# Side-chain changes in an antibody Fv designed against a DUF3813 protein

The target, a DUF3813 family protein from Bacillaceae: MSNQLLQEARTAVELAEQMTQHAVTPEEMQAAQIQVEKARNNLLSAFANSTTAQKEQLEEIQQSLNQIDNEYQ

The starting Fv: VH: EVQLVESGGGLVQPGGSLRLSCAASGFNVKYSLMHWVRQAPGKGLEWVAYIKPRGNLKDYADSVKGRFTISADTSKNTAYLQMNSLRAEDTAVYYCARFVYLPTDNQLELKSYWGQGTLVTVSS VL: DIQMTQSPSSLSASVGDRVTITCRASQDITNFLAWYQQKPGKAPKLLIYSASTLQSGVPSRFSGSGSGTDFTLTISSLQPEDFATYYCQQNYYATLTFGQGTKVEIK

Predicted complex (target, then binder):
Amino acid sequence: MSNQLLQEARTAVELAEQMTQHAVTPEEMQAAQIQVEKARNNLLSAFANSTTAQKEQLEEIQQSLNQIDNEYQ
Amino acid sequence: EVQLVESGGGLVQPGGSLRLSCAASGFNVKYSLMHWVRQAPGKGLEWVAYIKPRGNLKDYADSVKGRFTISADTSKNTAYLQMNSLRAEDTAVYYCARFVYLPTDNQLELKSYWGQGTLVTVSS
Amino acid sequence: DIQMTQSPSSLSASVGDRVTITCRASQDITNFLAWYQQKPGKAPKLLIYSASTLQSGVPSRFSGSGSGTDFTLTISSLQPEDFATYYCQQNYYATLTFGQGTKVEIK
């Protein structure tokens, strides 16, 4: 199903959001950052295989990931 | 460029209160792990508190629990330390600090950023 | 609560000396141990994290070793700019603790 990549990207970004929200130890911060990178890669794959209908949802998911990325400033 | 600037220190009597501020620039306090660390004159470093504003996570050293409150105003990109019921042993330089993993080349590097410190003196 | 015990509390050394500072944790912290340098009137500076990983820009004469409860900071050939106070810090928990510090003085 063409929605598999969209759902994987959404799930990966949601997990990244939860992990960055709760990370307070170095181990937790490293794990959260690894998940952010995984979510970025999943999102790139989903965009590369997206229909026009999926693009608006992917842009919303991308905005959520961008807010998480502020930790890397 | 990342900067942390503490303010609000001064002379206060025992039992008094002060509010310290840590104004941050170059990063978003909302997503950051922010700490207060203090150093009494001629003594070592003592951790005081942390806050992660995203998730409203915070904790305190036993020596200040119940008297100090850490908070953040993400719209001002500033962390605060409200210090109540101050005692002589709270006399110290108070640093705010940020600890974060940042990518460098092909690895993650732990970075620590510290302000210049603000002096709190608790004396009669 | 994890207690960090540094040894020695102070030492006197000459330029060129090899300096060794130890840190013991009251419980196993794996490799979540950092070393800081602090000069008078300045904020601490991170030297080493994860017990043995050298921070960018820190001279290679600094090295760290250990795991579990016993950790060591070594300065292989002491330089004039290395006279400072050194702290170990556990970051196994977010409730950080520091050793009491080791002052390295000029002989």

All structures and binding outcomes described here were computed, not measured. Numbering runs sequentially along each chain rather than by an antibody scheme. Binder residues are marked VH or VL.

The site was largely helical. In the starting model, VL and the third VH loop gathered around target Pro26, beside the acidic Glu27. The first two VH loops met target Thr20 to Val24, and VH also reached a second stretch containing target Gln67, Glu71 and Tyr72. Each variant was made from the best design so far, called the current lead.

1. VH leucine 102, which rested against target Tyr72, was changed to valine. Neither the starting design nor the variant was predicted to be the better binder, so leucine stayed. The shorter valine only grazed target Tyr72, suggesting that close packing there contributed little.

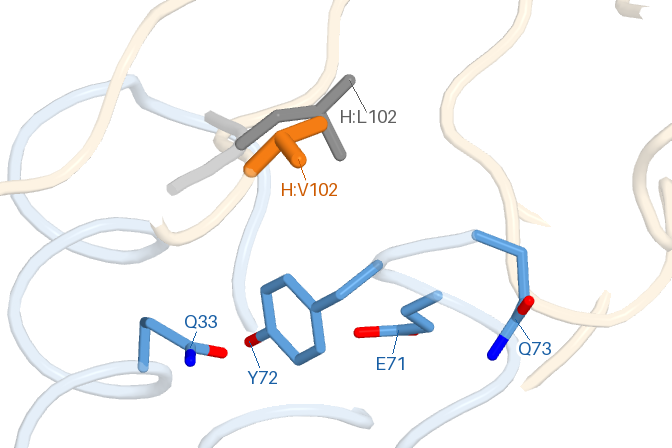
VH leucine 102 (gray) to valine (orange), with target Gln33, Glu71, Tyr72 and Gln73 in blue. Here and below, any dashes link polar atoms that lie close in one sampled model; a bond that most other predictions lack is treated as absent in the text.

2. VH glycine 55, in marginal contact with target Gln21, was changed to alanine. The computed comparison with the current lead was a tie, and glycine was retained. Alanine packed against target Gln21 and His22 while VH Leu57 lost target Val24, so the gain and loss may have cancelled.

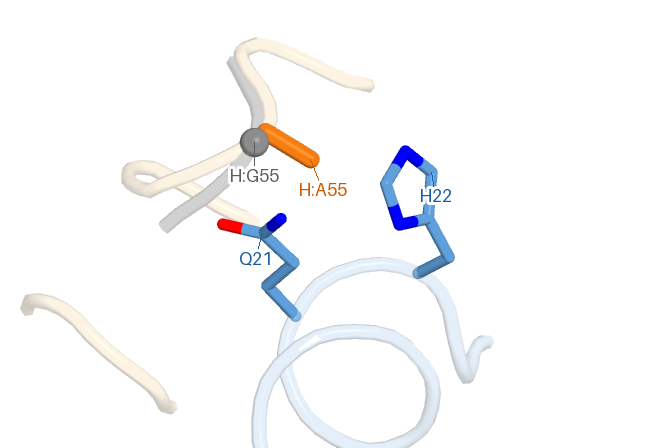
VH glycine 55 to alanine, with target Gln21 and His22.

3. VL threonine 30, which had no stable target contact, was changed to lysine. Judged against the current lead, the variant's predicted hold was firmer, and it became the lead. Lysine formed a salt bridge with target Glu27. Its long, positively charged side chain probably helped by reaching a carboxylate that threonine could not, although packing also shifted around target Pro26, Gln30 and Gln33.

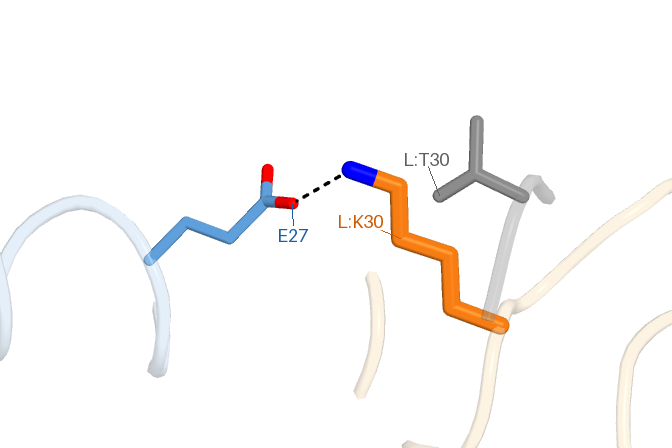
VL threonine 30 to lysine, with target Glu27.

4. VL lysine 30, now paired with target Glu27, was changed to alanine. This amounted to a loss for predicted binding, so lysine was kept. Alanine made no lasting contact, and the bridge from VH Lys52 to target Glu71 also disappeared. That both threonine and alanine fell short of lysine supported a role for the charge pair.

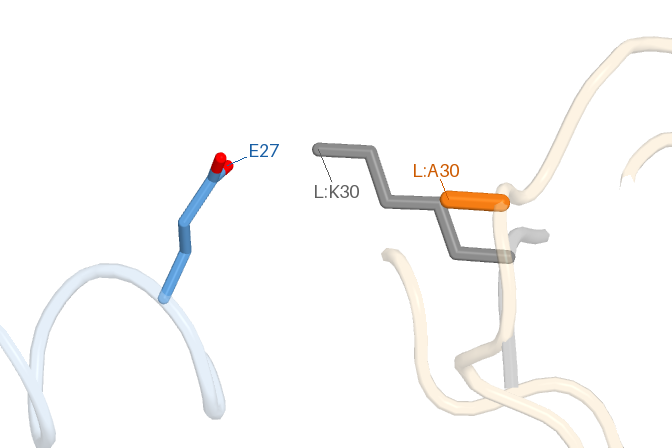
VL lysine 30 to alanine, with target Glu27.

5. VH glycine 55, still just brushing target Gln21, was changed to aspartate. The variant was expected to bind far less strongly than the current lead and was discarded. It could not be placed reliably on the target, leaving no contacts to interpret. Since alanine had been tolerated, aspartate's charge or greater bulk was a likelier cause than the loss of glycine itself.

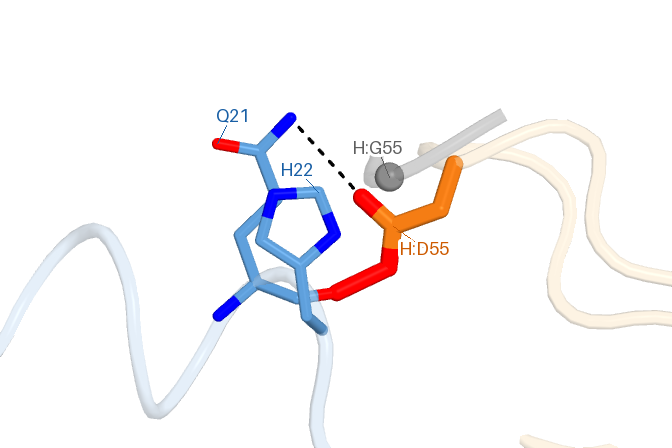
VH glycine 55 to aspartate, with target Gln21 and His22.

6. VH tyrosine 50, which lightly touched target Val24, was changed to serine. Of the two designs, the current lead was by far the better predicted binder, and it stood. Modelling gave no trustworthy arrangement of the variant complex. So slight a contact hardly explained the loss; the aromatic ring may instead have supported neighbouring binding loops.

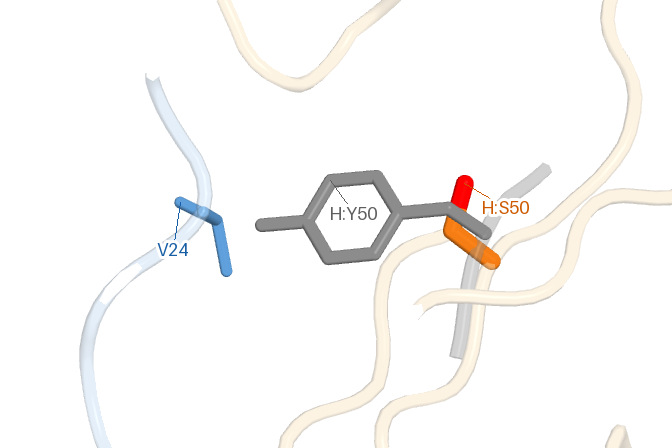
VH tyrosine 50 to serine, with target Val24.

7. VL tyrosine 92, which skimmed target Thr25, Pro26 and Glu27, was changed to lysine. The predicted advantage went to the variant, which replaced the current lead. The new lysine made a salt bridge with target Glu27, while VH Leu102 lost its packing against target Tyr72. More positive charge near the glutamate apparently outweighed that loss.

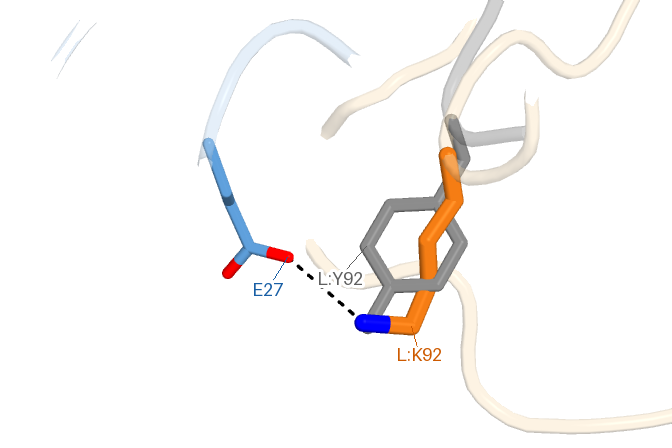
VL tyrosine 92 to lysine, with target Glu27.

8. VH tyrosine 101, which lay against target Pro26 and Met29, was changed to phenylalanine. The variant's modelled hold was looser than the current lead's, so tyrosine remained. The ring kept both contacts, but among several shifts elsewhere, VL Lys92 lost its bridge to target Glu27 and VH Pro103 left target Gln33. The hydroxyl may therefore have helped position the surrounding interface.

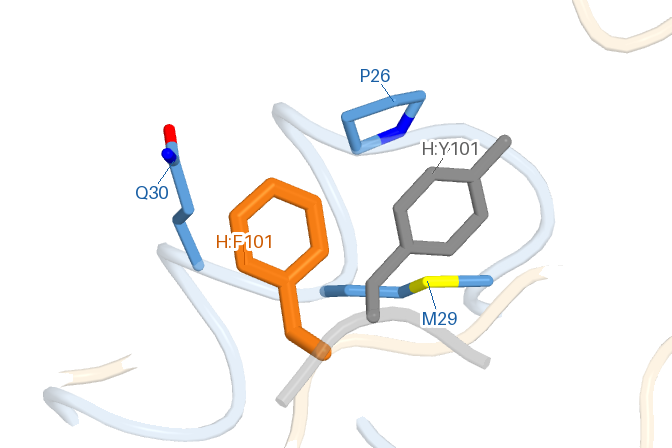
VH tyrosine 101 to phenylalanine, with target Pro26, Met29 and Gln30.

9. VH valine 100, which made no consistent target contact, was changed to glutamate. This was a gain for predicted binding, and the variant became the current lead. Glutamate did not engage the target either. However, VH Leu102, VH Pro103 and VL Lys30 gained packing against target Tyr72, Met29 and Glu27, respectively, while other packing was lost. An effect on loop shape was plausible, but the contacts did not settle the cause.

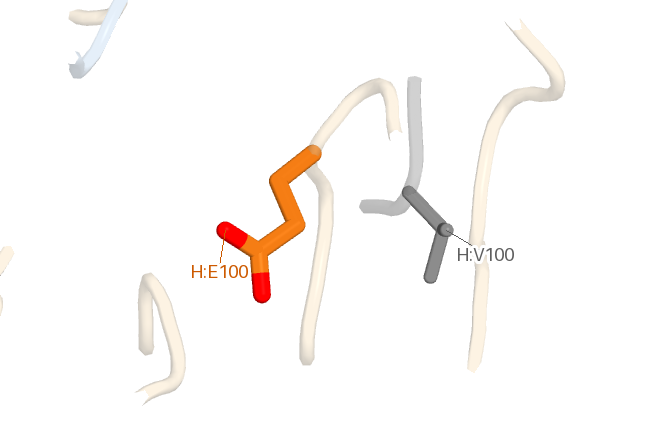
VH valine 100 to glutamate, with no target residue near enough to draw.

10. VL phenylalanine 32, which packed against target Pro26 and Glu27, was changed to tryptophan. The variant was predicted to bind about as strongly as the current lead and was not adopted. Tryptophan kept those contacts, reached target Gln30 and hydrogen-bonded to target Glu27, while VH Leu57 lost target Val24. The smaller ring seemed to supply what this position needed.

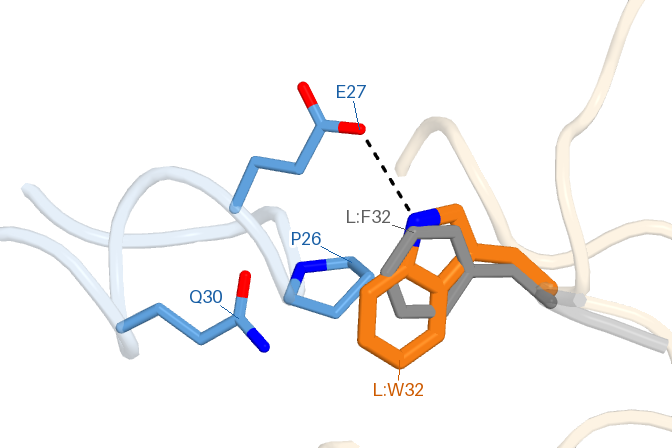
VL phenylalanine 32 to tryptophan, with target Pro26, Glu27 and Gln30.

11. VL lysine 92, which in the current lead only grazed target Thr25, Pro26 and Glu27, was changed to arginine. Neither design emerged as the better predicted binder, so lysine stayed. Arginine formed a salt bridge with target Glu27, and VH Tyr31 lost its hydrogen bond to target Gln67. Positive charge probably mattered more here than which side chain carried it.

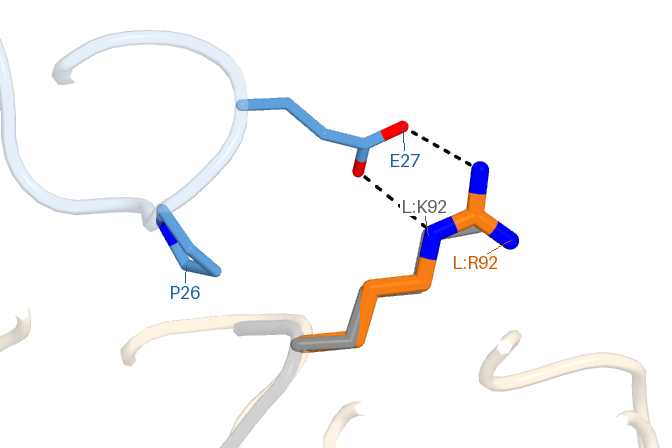
VL lysine 92 to arginine, with target Pro26 and Glu27.

12. VH tyrosine 50, in faint contact with target Val24, was changed to serine in this later background. The computed advantage lay heavily with the current lead, which was retained. Serine made no steady contact, and the third VH loop repacked, with VH Leu102 leaving target Tyr72 and VH Pro103 leaving target Met29. A large loss in both backgrounds strengthened the inference that the ring had a structural role.

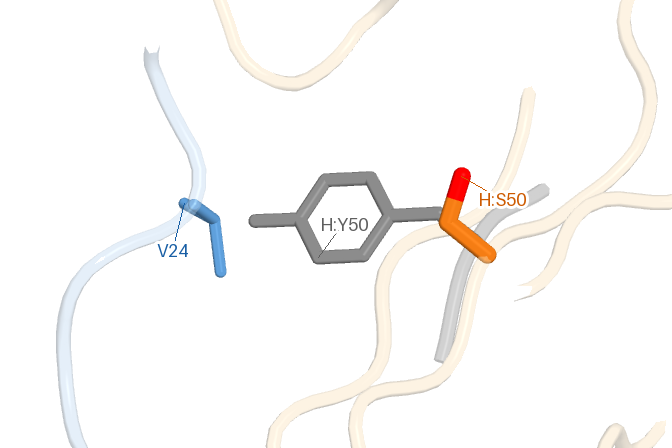
VH tyrosine 50 to serine, with target Val24.

13. VH asparagine 106, which had no persistent target contact, was changed to arginine. The predicted hold was neither firmer nor looser than the current lead's, and asparagine was kept. Arginine found no partner either, suggesting that added positive charge did little without an acidic group within reach.

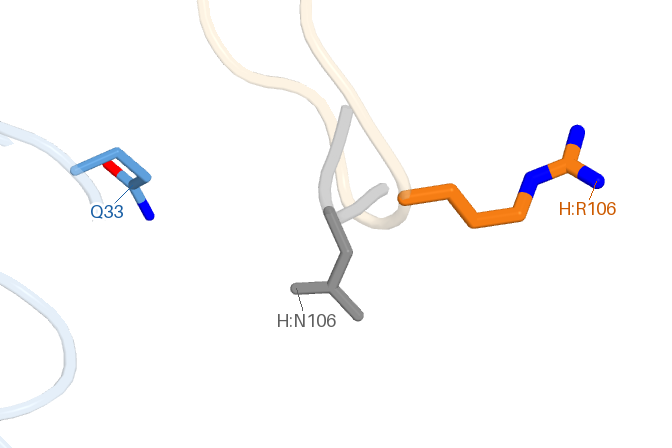
VH asparagine 106 to arginine, with target Gln33.

14. VL tyrosine 93, which brushed target Thr25, was changed to phenylalanine. The change made little difference to predicted binding, and the current lead stood. Phenylalanine touched target Thr25 just as lightly, and VH Tyr50 regained packing against target Val24. Unlike that of VH Tyr101, this hydroxyl appeared dispensable.

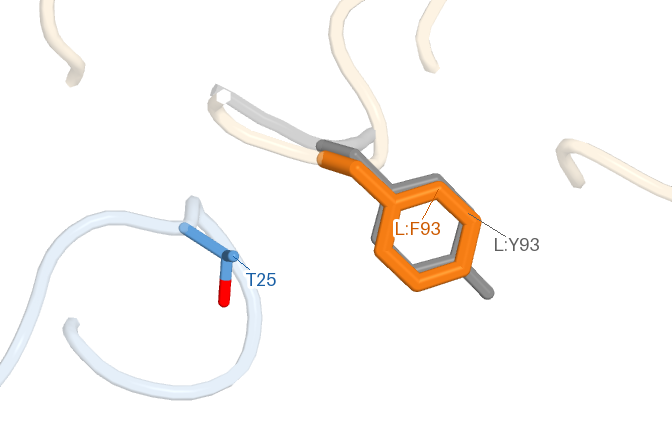
VL tyrosine 93 to phenylalanine, with target Thr25.

15. VL tyrosine 93, with the same glancing contact to target Thr25, was changed to tryptophan. The variant was expected to bind about as strongly as the current lead and was set aside. The larger ring packed against target Thr25, but VH Leu57 lost target Val24. The position seemed indifferent to the choice of aromatic ring.

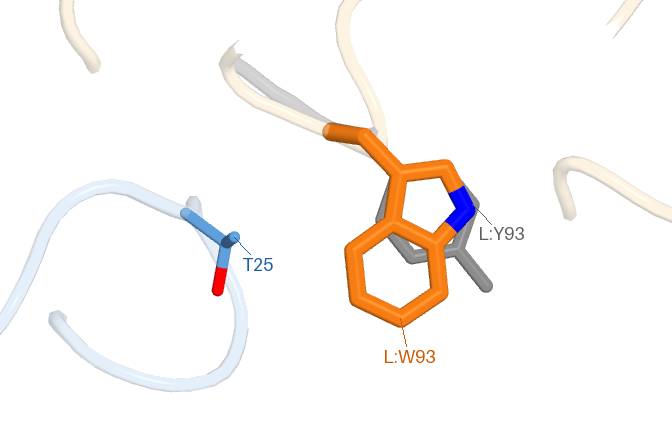
VL tyrosine 93 to tryptophan, with target Thr25.

16. VH tyrosine 31, which hydrogen-bonded to target Gln67 and lay against target Glu71, was changed to phenylalanine. Of the current lead and the variant, neither was predicted to bind better, so tyrosine remained. Phenylalanine kept the packing without the hydrogen bond. That bond may have been worth little because water could satisfy the same groups.

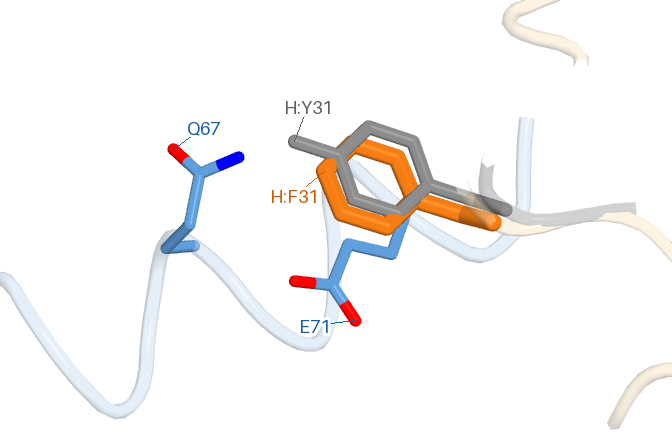
VH tyrosine 31 to phenylalanine, with target Gln67 and Glu71.

The best design overall was variant 9, combining VL threonine 30 to lysine, VL tyrosine 92 to lysine and VH valine 100 to glutamate. It was predicted to bind far better than the starting Fv, although its interface was modelled with only moderate confidence.

The final Fv: VH: EVQLVESGGGLVQPGGSLRLSCAASGFNVKYSLMHWVRQAPGKGLEWVAYIKPRGNLKDYADSVKGRFTISADTSKNTAYLQMNSLRAEDTAVYYCARFEYLPTDNQLELKSYWGQGTLVTVSS VL: DIQMTQSPSSLSASVGDRVTITCRASQDIKNFLAWYQQKPGKAPKLLIYSASTLQSGVPSRFSGSGSGTDFTLTISSLQPEDFATYYCQQNKYATLTFGQGTKVEIK

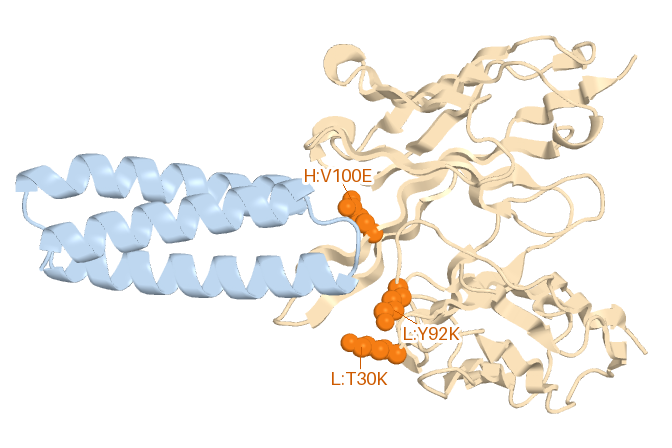
The final complex, with the target pale blue, the binder pale orange and the changed side chains as orange spheres.

Taken together, the predictions favored positive charge near target Glu27: lysine at VL 30, and lysine or arginine at VL 92. They also favored tyrosine at VH 50 and VH 101, and glutamate over valine at VH 100, probably for indirect reasons.

The final modelled interface rested on aromatic and aliphatic packing, with VH Tyr101, VH Leu108 and VL Phe32 around target Pro26, and VH Leu33, VH Leu57 and VL Ala94 around target Val24. VH Pro103 lay against target Met29, Gln33 and Tyr72. VH Lys52 and VH Arg98 hydrogen-bonded to the target backbone, and VH Arg54 paired with target Glu71, though these basic residues were never varied.

The predictions weighed most heavily against serine at VH 50 and aspartate at VH 55, where glycine or alanine sufficed. They also disfavored removing the charge at VL 30 or the hydroxyl at VH 101. Larger rings at VL 32 and VL 93, and a partnerless positive charge at VH 106, brought no predicted benefit.